# Swapping side chains in a nanobody against a radical SAM-linked protein

The target was a radical SAM-linked protein from Eubacteriales.

Target sequence, possibly a single domain: MNSKHRLLFCKEGTAKYISHLDLMRTMQRAFLRAELPIRHTEGFNPHAFVSVALPLPVGHASRCELMDFELLDESLLEDVPSRMNPVLPEGLRVLEAYVSQRPFKELAYLRSRLELFYDRGGAEEAGRALRELFSRETLPVTKTSKRKGEIQIDLIPLVRDLEVSADKTVLTVTAIHLAQNPTVNPELLVSALSENVPDFVPDFASYLRLEPLDEALSLFR

Starting nanobody, numbered sequentially: QVQLQESGGGLVQPGGSLRLSCAASGRTISDYYMSWFRQAPGKEREFVAVAERGTGRGFYADSVQGRFTVSRDDAKNTVYLQMNSLKPEDTAVYYCAIEDATDDGLSRYYWGQGTQVTVSA

Predicted starting complex, target first:
Amino acid sequence: MNSKHRLLFCKEGTAKYISHLDLMRTMQRAFLRAELPIRHTEGFNPHAFVSVALPLPVGHASRCELMDFELLDESLLEDVPSRMNPVLPEGLRVLEAYVSQRPFKELAYLRSRLELFYDRGGAEEAGRALRELFSRETLPVTKTSKRKGEIQIDLIPLVRDLEVSADKTVLTVTAIHLAQNPTVNPELLVSALSENVPDFVPDFASYLRLEPLDEALSLFR
Amino acid sequence: QVQLQESGGGLVQPGGSLRLSCAASGRTISDYYMSWFRQAPGKEREFVAVAERGTGRGFYADSVQGRFTVSRDDAKNTVYLQMNSLKPEDTAVYYCAIEDATDDGLSRYYWGQGTQVTVSA
């Protein structure tokens, strides 16, 4: 079942460290402060009814977060970004608001960019090692699950279009990876390095979610 | 060009406290988020705390929430990390960082040289 309207927003800067729960609360308060009448939950303690497409791991940045809501006054839809942005904390910025066309279950993949930092150099070698790992028939990595403890997941069928570039100290990686069933956290690419070529574990990694994609690898909005 | 110099690390017993300082030069920190990260051997750096520009409001990793307090003194171009109720798992090199956004939504970090904190059981 699909809510009627959708936000596209970015999450960057210190907003990267806002938890999923706090993000939901922040956005709910923003609708109120922006004087945007949206549908609320029913029951004893109603609150604004919003739904995020996929949680973003804490510390990851995104250019492409999606949230569904239902605006009760359609004439205000065009004004949503200009009304919300002044009341949002730094690092959260609404880019667009529009009528929702497609349910979130059609979001199949994410395109992400990683920057892996090697303080003492060696980023080119790390890039070659990463490409070698993804040239294998299988690439199992350990994933910790709250329900199941440690499990093995094979990254080869779950990650595609891996591209790397490097200078002396920074390895840039872009990849398309499965968004749901299972969810592939791009941190698993670093896990692949640590489990197979531990000399190439980066000193620091940063993560940017670039695009949500459908099953055909077209932009999902 | 910005330079960051951390100080205040050392050896402390479990339950003890330390106060880290990070003095910045080459840039005025008032326009920037000031962050603390830590790195244990063989691991990547992990986020500890960040002090928001303007307000100085702190955001913390779950593992340190309630025990650590970040603060900034923009007039002295310095950021601090008060670490209370220290545990052996807090043992790491602590790095101060200036976080600056890039055009594509990633952050550029300028790092200090780090200061060692050791909590011996």

All structures and binding changes were predicted by computation, and none was confirmed by measurement.

## The three CDR loops

In round 1, Tyr33→Trp in CDR1 and Gly105→Leu in CDR3 were predicted to leave affinity about where it was. Trp33 gave up tyrosine's contacts with target Glu90 but added a hydrogen bond to target Thr14, while Leu105 settled against target Arg63 and Leu208. Elsewhere, the binder lost a salt bridge to target Arg113 and a hydrogen bond to target Lys16. Gains and losses may have cancelled, and the starting design remained the running best.

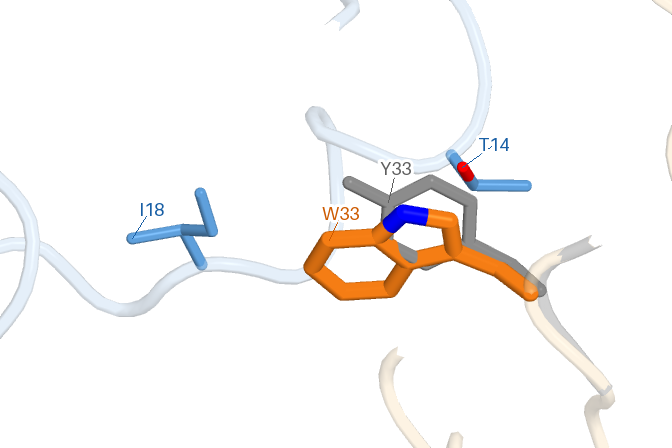
Tyr33→Trp near target Thr14 and Ile18, with the old binder overlaid on the new pose (old side chain gray, new orange, target blue). Throughout, dashed lines are the polar contacts of just the one model drawn; the text goes by what most predictions agree on, which may be fewer bonds.

The round 2 variant, with Arg53→Gly in CDR2 and Glu99→Asp in CDR3, was a far weaker predicted binder than the running best and was dropped. Arg53 had formed a salt bridge with target Glu90, and Glu99 another with target Lys16. The variant could not be placed reliably, but removing one charge and shortening the other's reach may have compromised both pairs.

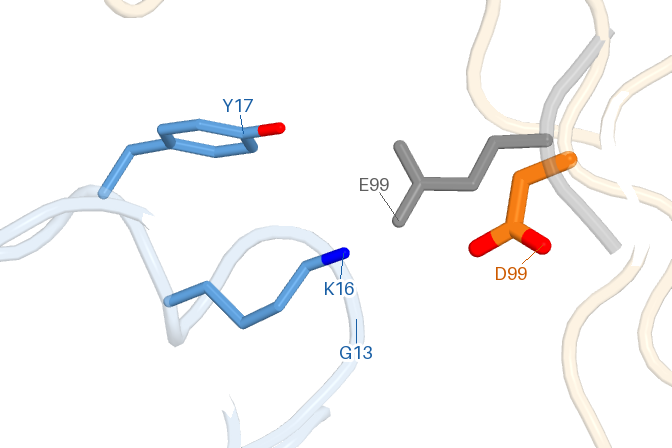
Glu99→Asp, overlaid on the earlier pose near target Gly13, Lys16 and Tyr17.

Round 3 paired Tyr33→Phe with Tyr109→Ser in CDR3: modelled binding deteriorated, and neither swap was kept. No dependable pose emerged. Phenylalanine lacked the hydroxyl for bonding to target Glu90, while serine was probably too short to replace Tyr109, which had rested on target Phe204 and hydrogen-bonded to target Lys16 and Tyr17. Either loss could have mattered.

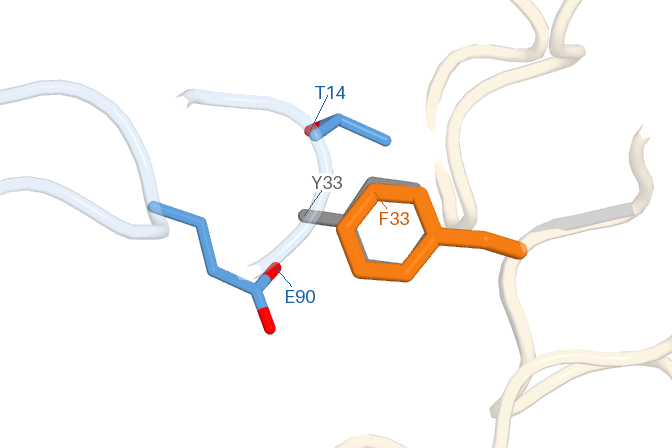
Tyr33→Phe, overlaid on the earlier pose near target Thr14 and Glu90.

## CDR3 and the target's strands

In round 4, Tyr109→Trp alone left the nanobody a stronger predicted binder and the new running best. Tryptophan surrendered the hydrogen bonds to target Lys16 and Tyr17 but reached target Phe117 as well as Phe204, which binder Arg45 now also touched. The broader aromatic contact plausibly outweighed those bonds and some lost packing by binder Leu106.

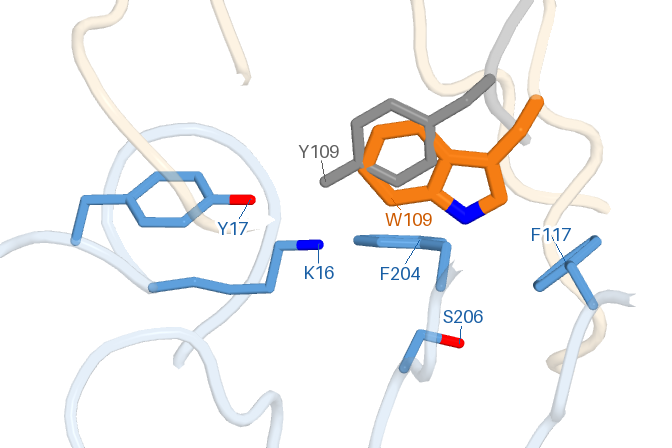
Tyr109→Trp among target Lys16, Tyr17, Phe117 and Phe204.

Predicted affinity fell sharply for round 5's Ser107→Glu variant, which was discarded. This CDR3 serine had made a backbone hydrogen bond with target Glu115. Placing another carboxylate nearby may have caused repulsion, although there was no trustworthy pose to confirm it.

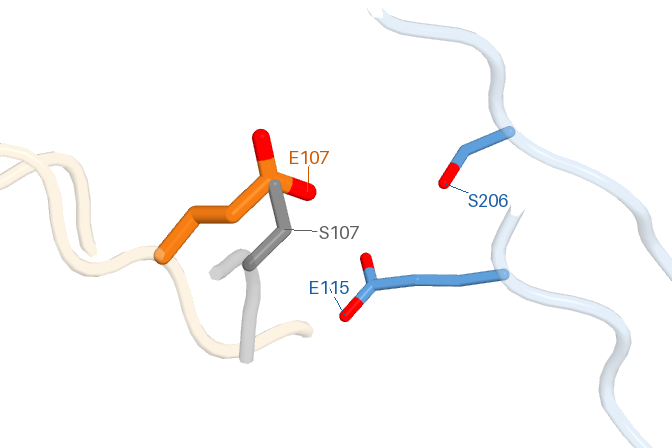
Ser107→Glu, overlaid on the earlier pose near target Glu115 and Ser206.

After Glu99→Asp alone in round 6, computed affinity was lower, so glutamate stayed. Both acids formed the salt bridge with target Lys16, and the contacts therefore did not explain the decline. Aspartate, one methylene shorter, may have reached the lysine with poorer geometry.

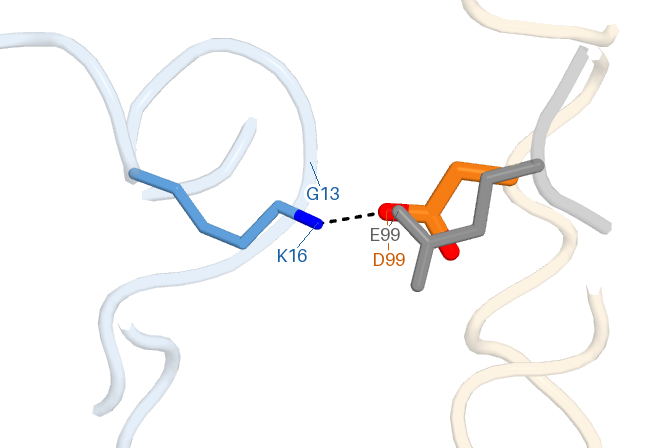
Glu99→Asp beside target Gly13 and Lys16.

## CDR2 and the middle of CDR3

With Val50→Ile in CDR2 and Ser107→Glu in round 7, affinity was expected to drop steeply, and both were set aside. Val50 had lain against target Thr14 and Tyr17, but no reliable pose showed whether the larger isoleucine fitted. Glu107 had caused a large decline by itself and could have accounted for this one.

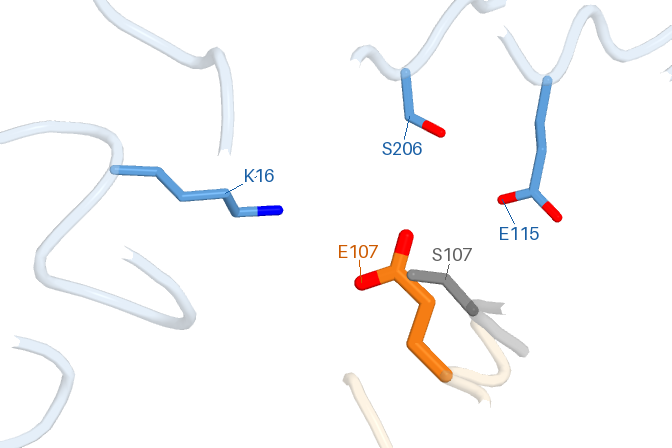
Ser107→Glu, overlaid on the earlier pose near target Lys16, Glu115 and Ser206.

The round 8 variant, carrying Arg57→Lys in CDR2 and Ser107→Leu, was modelled as a weaker binder and was not retained. Neither residue at position 57 engaged the target steadily. Leu107 lost the backbone hydrogen bond to target Glu115 and only grazed the surrounding surface, while binder Gln39 lost its hydrogen bond to target Asp203. Leucine seemingly offered too little packing in return, though its effect was not isolated.

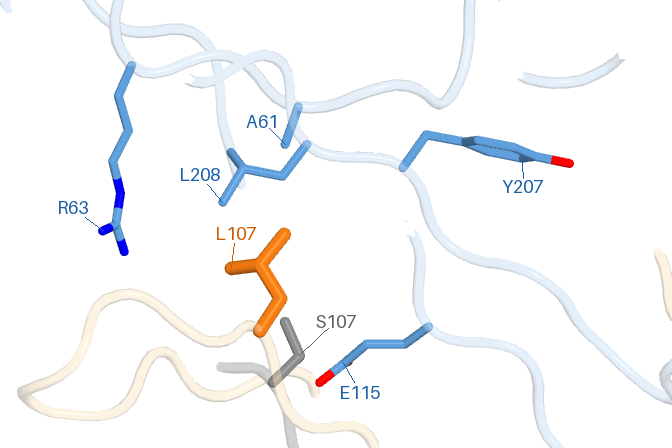
Ser107→Leu near target Ala61, Glu115, Tyr207 and Leu208.

Round 9 combined Phe59→Thr in CDR2 with Ser107→Tyr: predicted binding held roughly steady, and the running best stood. Phe59 had leaned on target Thr14 and Ile18, whereas threonine merely brushed the surface. Tyr107 traded the backbone bond with target Glu115 for a hydrogen bond to target Glu12 and packing against target Leu208. Position 107 could thus accommodate a large side chain, whose new contacts perhaps offset the loss of the ring at 59.

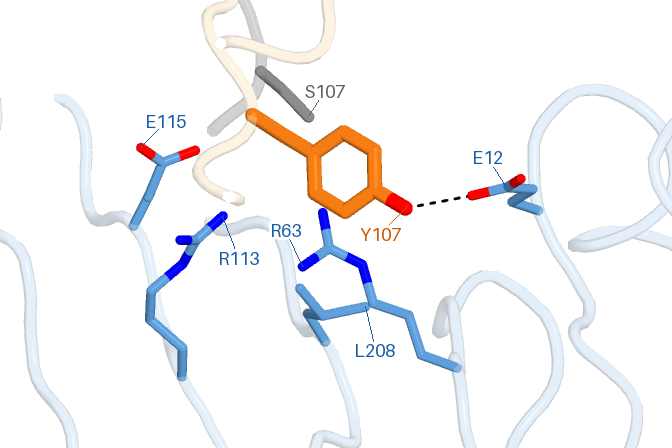
Ser107→Tyr near target Glu12, Glu115 and Leu208.

## Around target Thr14 and Arg113

In round 10, Tyr33→Pro and the CDR3 swap Leu106→Phe made the nanobody a stronger predicted binder, and both were carried forward. Proline only skimmed target Thr14, abandoning tyrosine's contacts with target Gly13 and Glu90, although binder Glu52 now pressed against that threonine. Where Leu106 had rested on target Arg113 alone, Phe106 also covered target Glu115. Its flat ring may have suited the aliphatic stems of these charged strand residues.

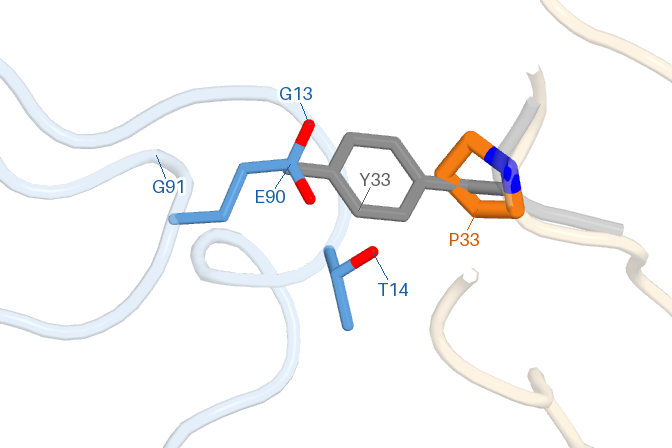
Tyr33→Pro beside target Gly13, Thr14 and Glu90.

Predicted affinity went down for the Phe106→Leu reversal in round 11, so phenylalanine stayed. Leucine kept contact with target Arg113 but not Glu115, and binder Gly105 and Ser107 lost their backbone hydrogen bonds to those residues. This isolated a benefit of Phe106, whose ring may have held the neighboring loop against the strand. Whether Pro33 helped remained unknown.

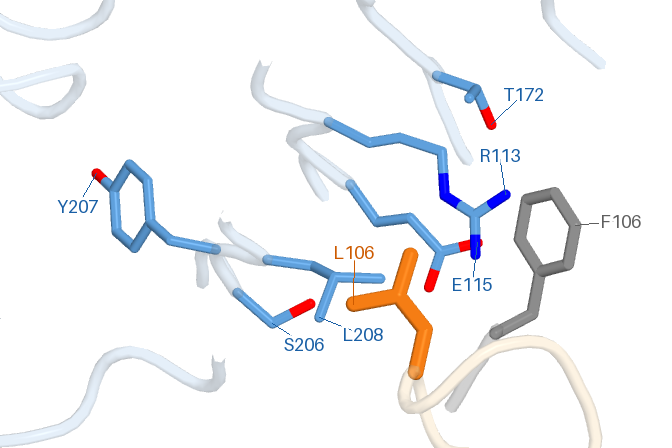
Phe106→Leu among target Arg113, Glu115, Ser206, Tyr207 and Leu208.

After Gly58→Ala in CDR2 and Asp104→Pro in CDR3, computed affinity was higher, making the round 12 design the running best. Neither new residue touched the target steadily, and position 104 lost a backbone hydrogen bond to target Arg113. Elsewhere, target Thr14 gained packing from binder Pro33 and a hydrogen bond from binder Glu52, while some packing on target Glu90 and Glu115 disappeared. These mixed changes gave no clear explanation; either swap may have helped by stiffening its loop.

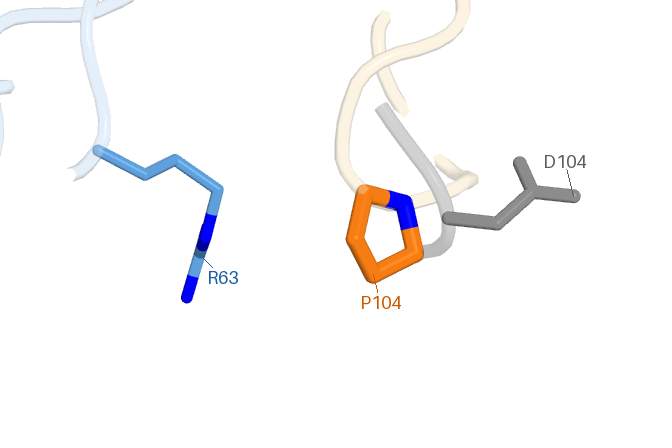
Asp104→Pro near target Arg63.

## Around target Arg63 and Lys16

With Pro104→Asn and Trp109→Tyr in round 13, affinity was expected to increase, and both entered the running best. Binder Asn104 and Asp103 gained backbone hydrogen bonds to target Arg63, and binder Phe106 spread onto target Glu115 and Ser206. Tyr109 left target Phe117, stayed on Phe204 and recovered its hydrogen bonds to target Lys16 and Tyr17. Because tryptophan had beaten tyrosine in round 4, the gain may have come from Asn104, or the altered loop may have suited tyrosine better.

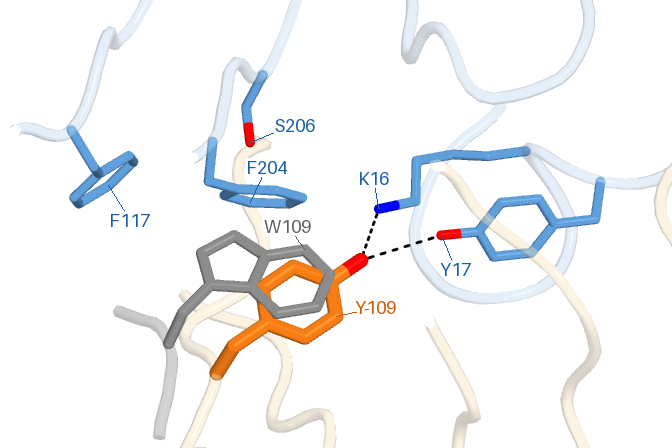
Trp109→Tyr among target Lys16, Tyr17, Phe117 and Phe204.

The Glu99→Asn variant of round 14 was a far weaker predicted binder than the running best and was rejected. The shorter, neutral asparagine lost the salt bridge to target Lys16 and made only glancing contact with target Thr14. Together with round 6, this suggested that position 99 needed both charge and reach.

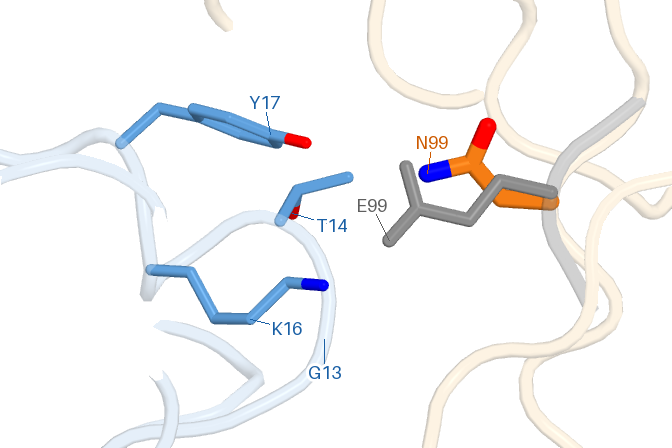
Glu99→Asn near target Thr14, Lys16 and Tyr17.

## The whole interface

The round 13 design was the overall best: QVQLQESGGGLVQPGGSLRLSCAASGRTISDYPMSWFRQAPGKEREFVAVAERGTGRAFYADSVQGRFTVSRDDAKNTVYLQMNSLKPEDTAVYYCAIEDATDNGFSRYYWGQGTQVTVSA

It differed from the start by Tyr33→Pro, Gly58→Ala, Asp104→Asn and Leu106→Phe, and was predicted to bind far better, with a confidently modelled interface.

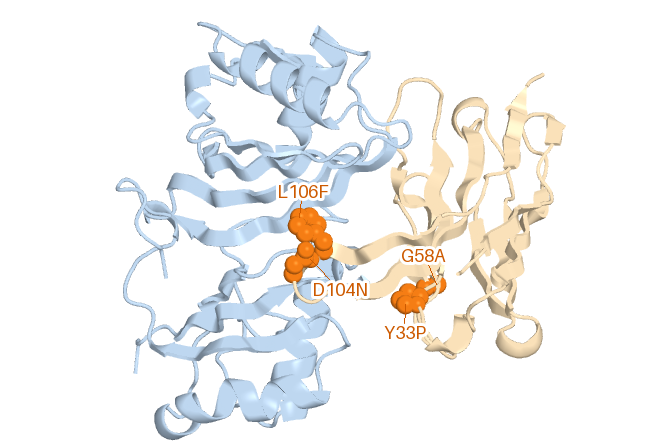
The final complex, with the target pale blue, the binder pale orange and side chains that differ from the start as orange spheres.

The predictions favored a CDR3 with glutamate at 99 to reach target Lys16, phenylalanine at 106 across the target strands bearing Arg113 and Leu208, and tyrosine or tryptophan at 109 against target Phe204. Serine suited position 107, and asparagine at 104 accompanied backbone bonding to target Arg63.

Around this core, binder Pro33, Phe47, Val50, Glu52 and Phe59 covered the target's Thr14, Tyr17 and Ile18, while binder Arg53 paired with target Glu90. The unvaried framework also contributed, with Phe37 and Trp111 on target Phe204, Gln39 bonded to target Asp203 and Arg45 paired with target Asp119.

The predictions disfavored shortening or neutralizing binder Glu99, returning to leucine at 106 and placing glutamate at 107. Glycine at 53, leucine at 107 and serine at 109 also looked best avoided, though each was tried only alongside another swap.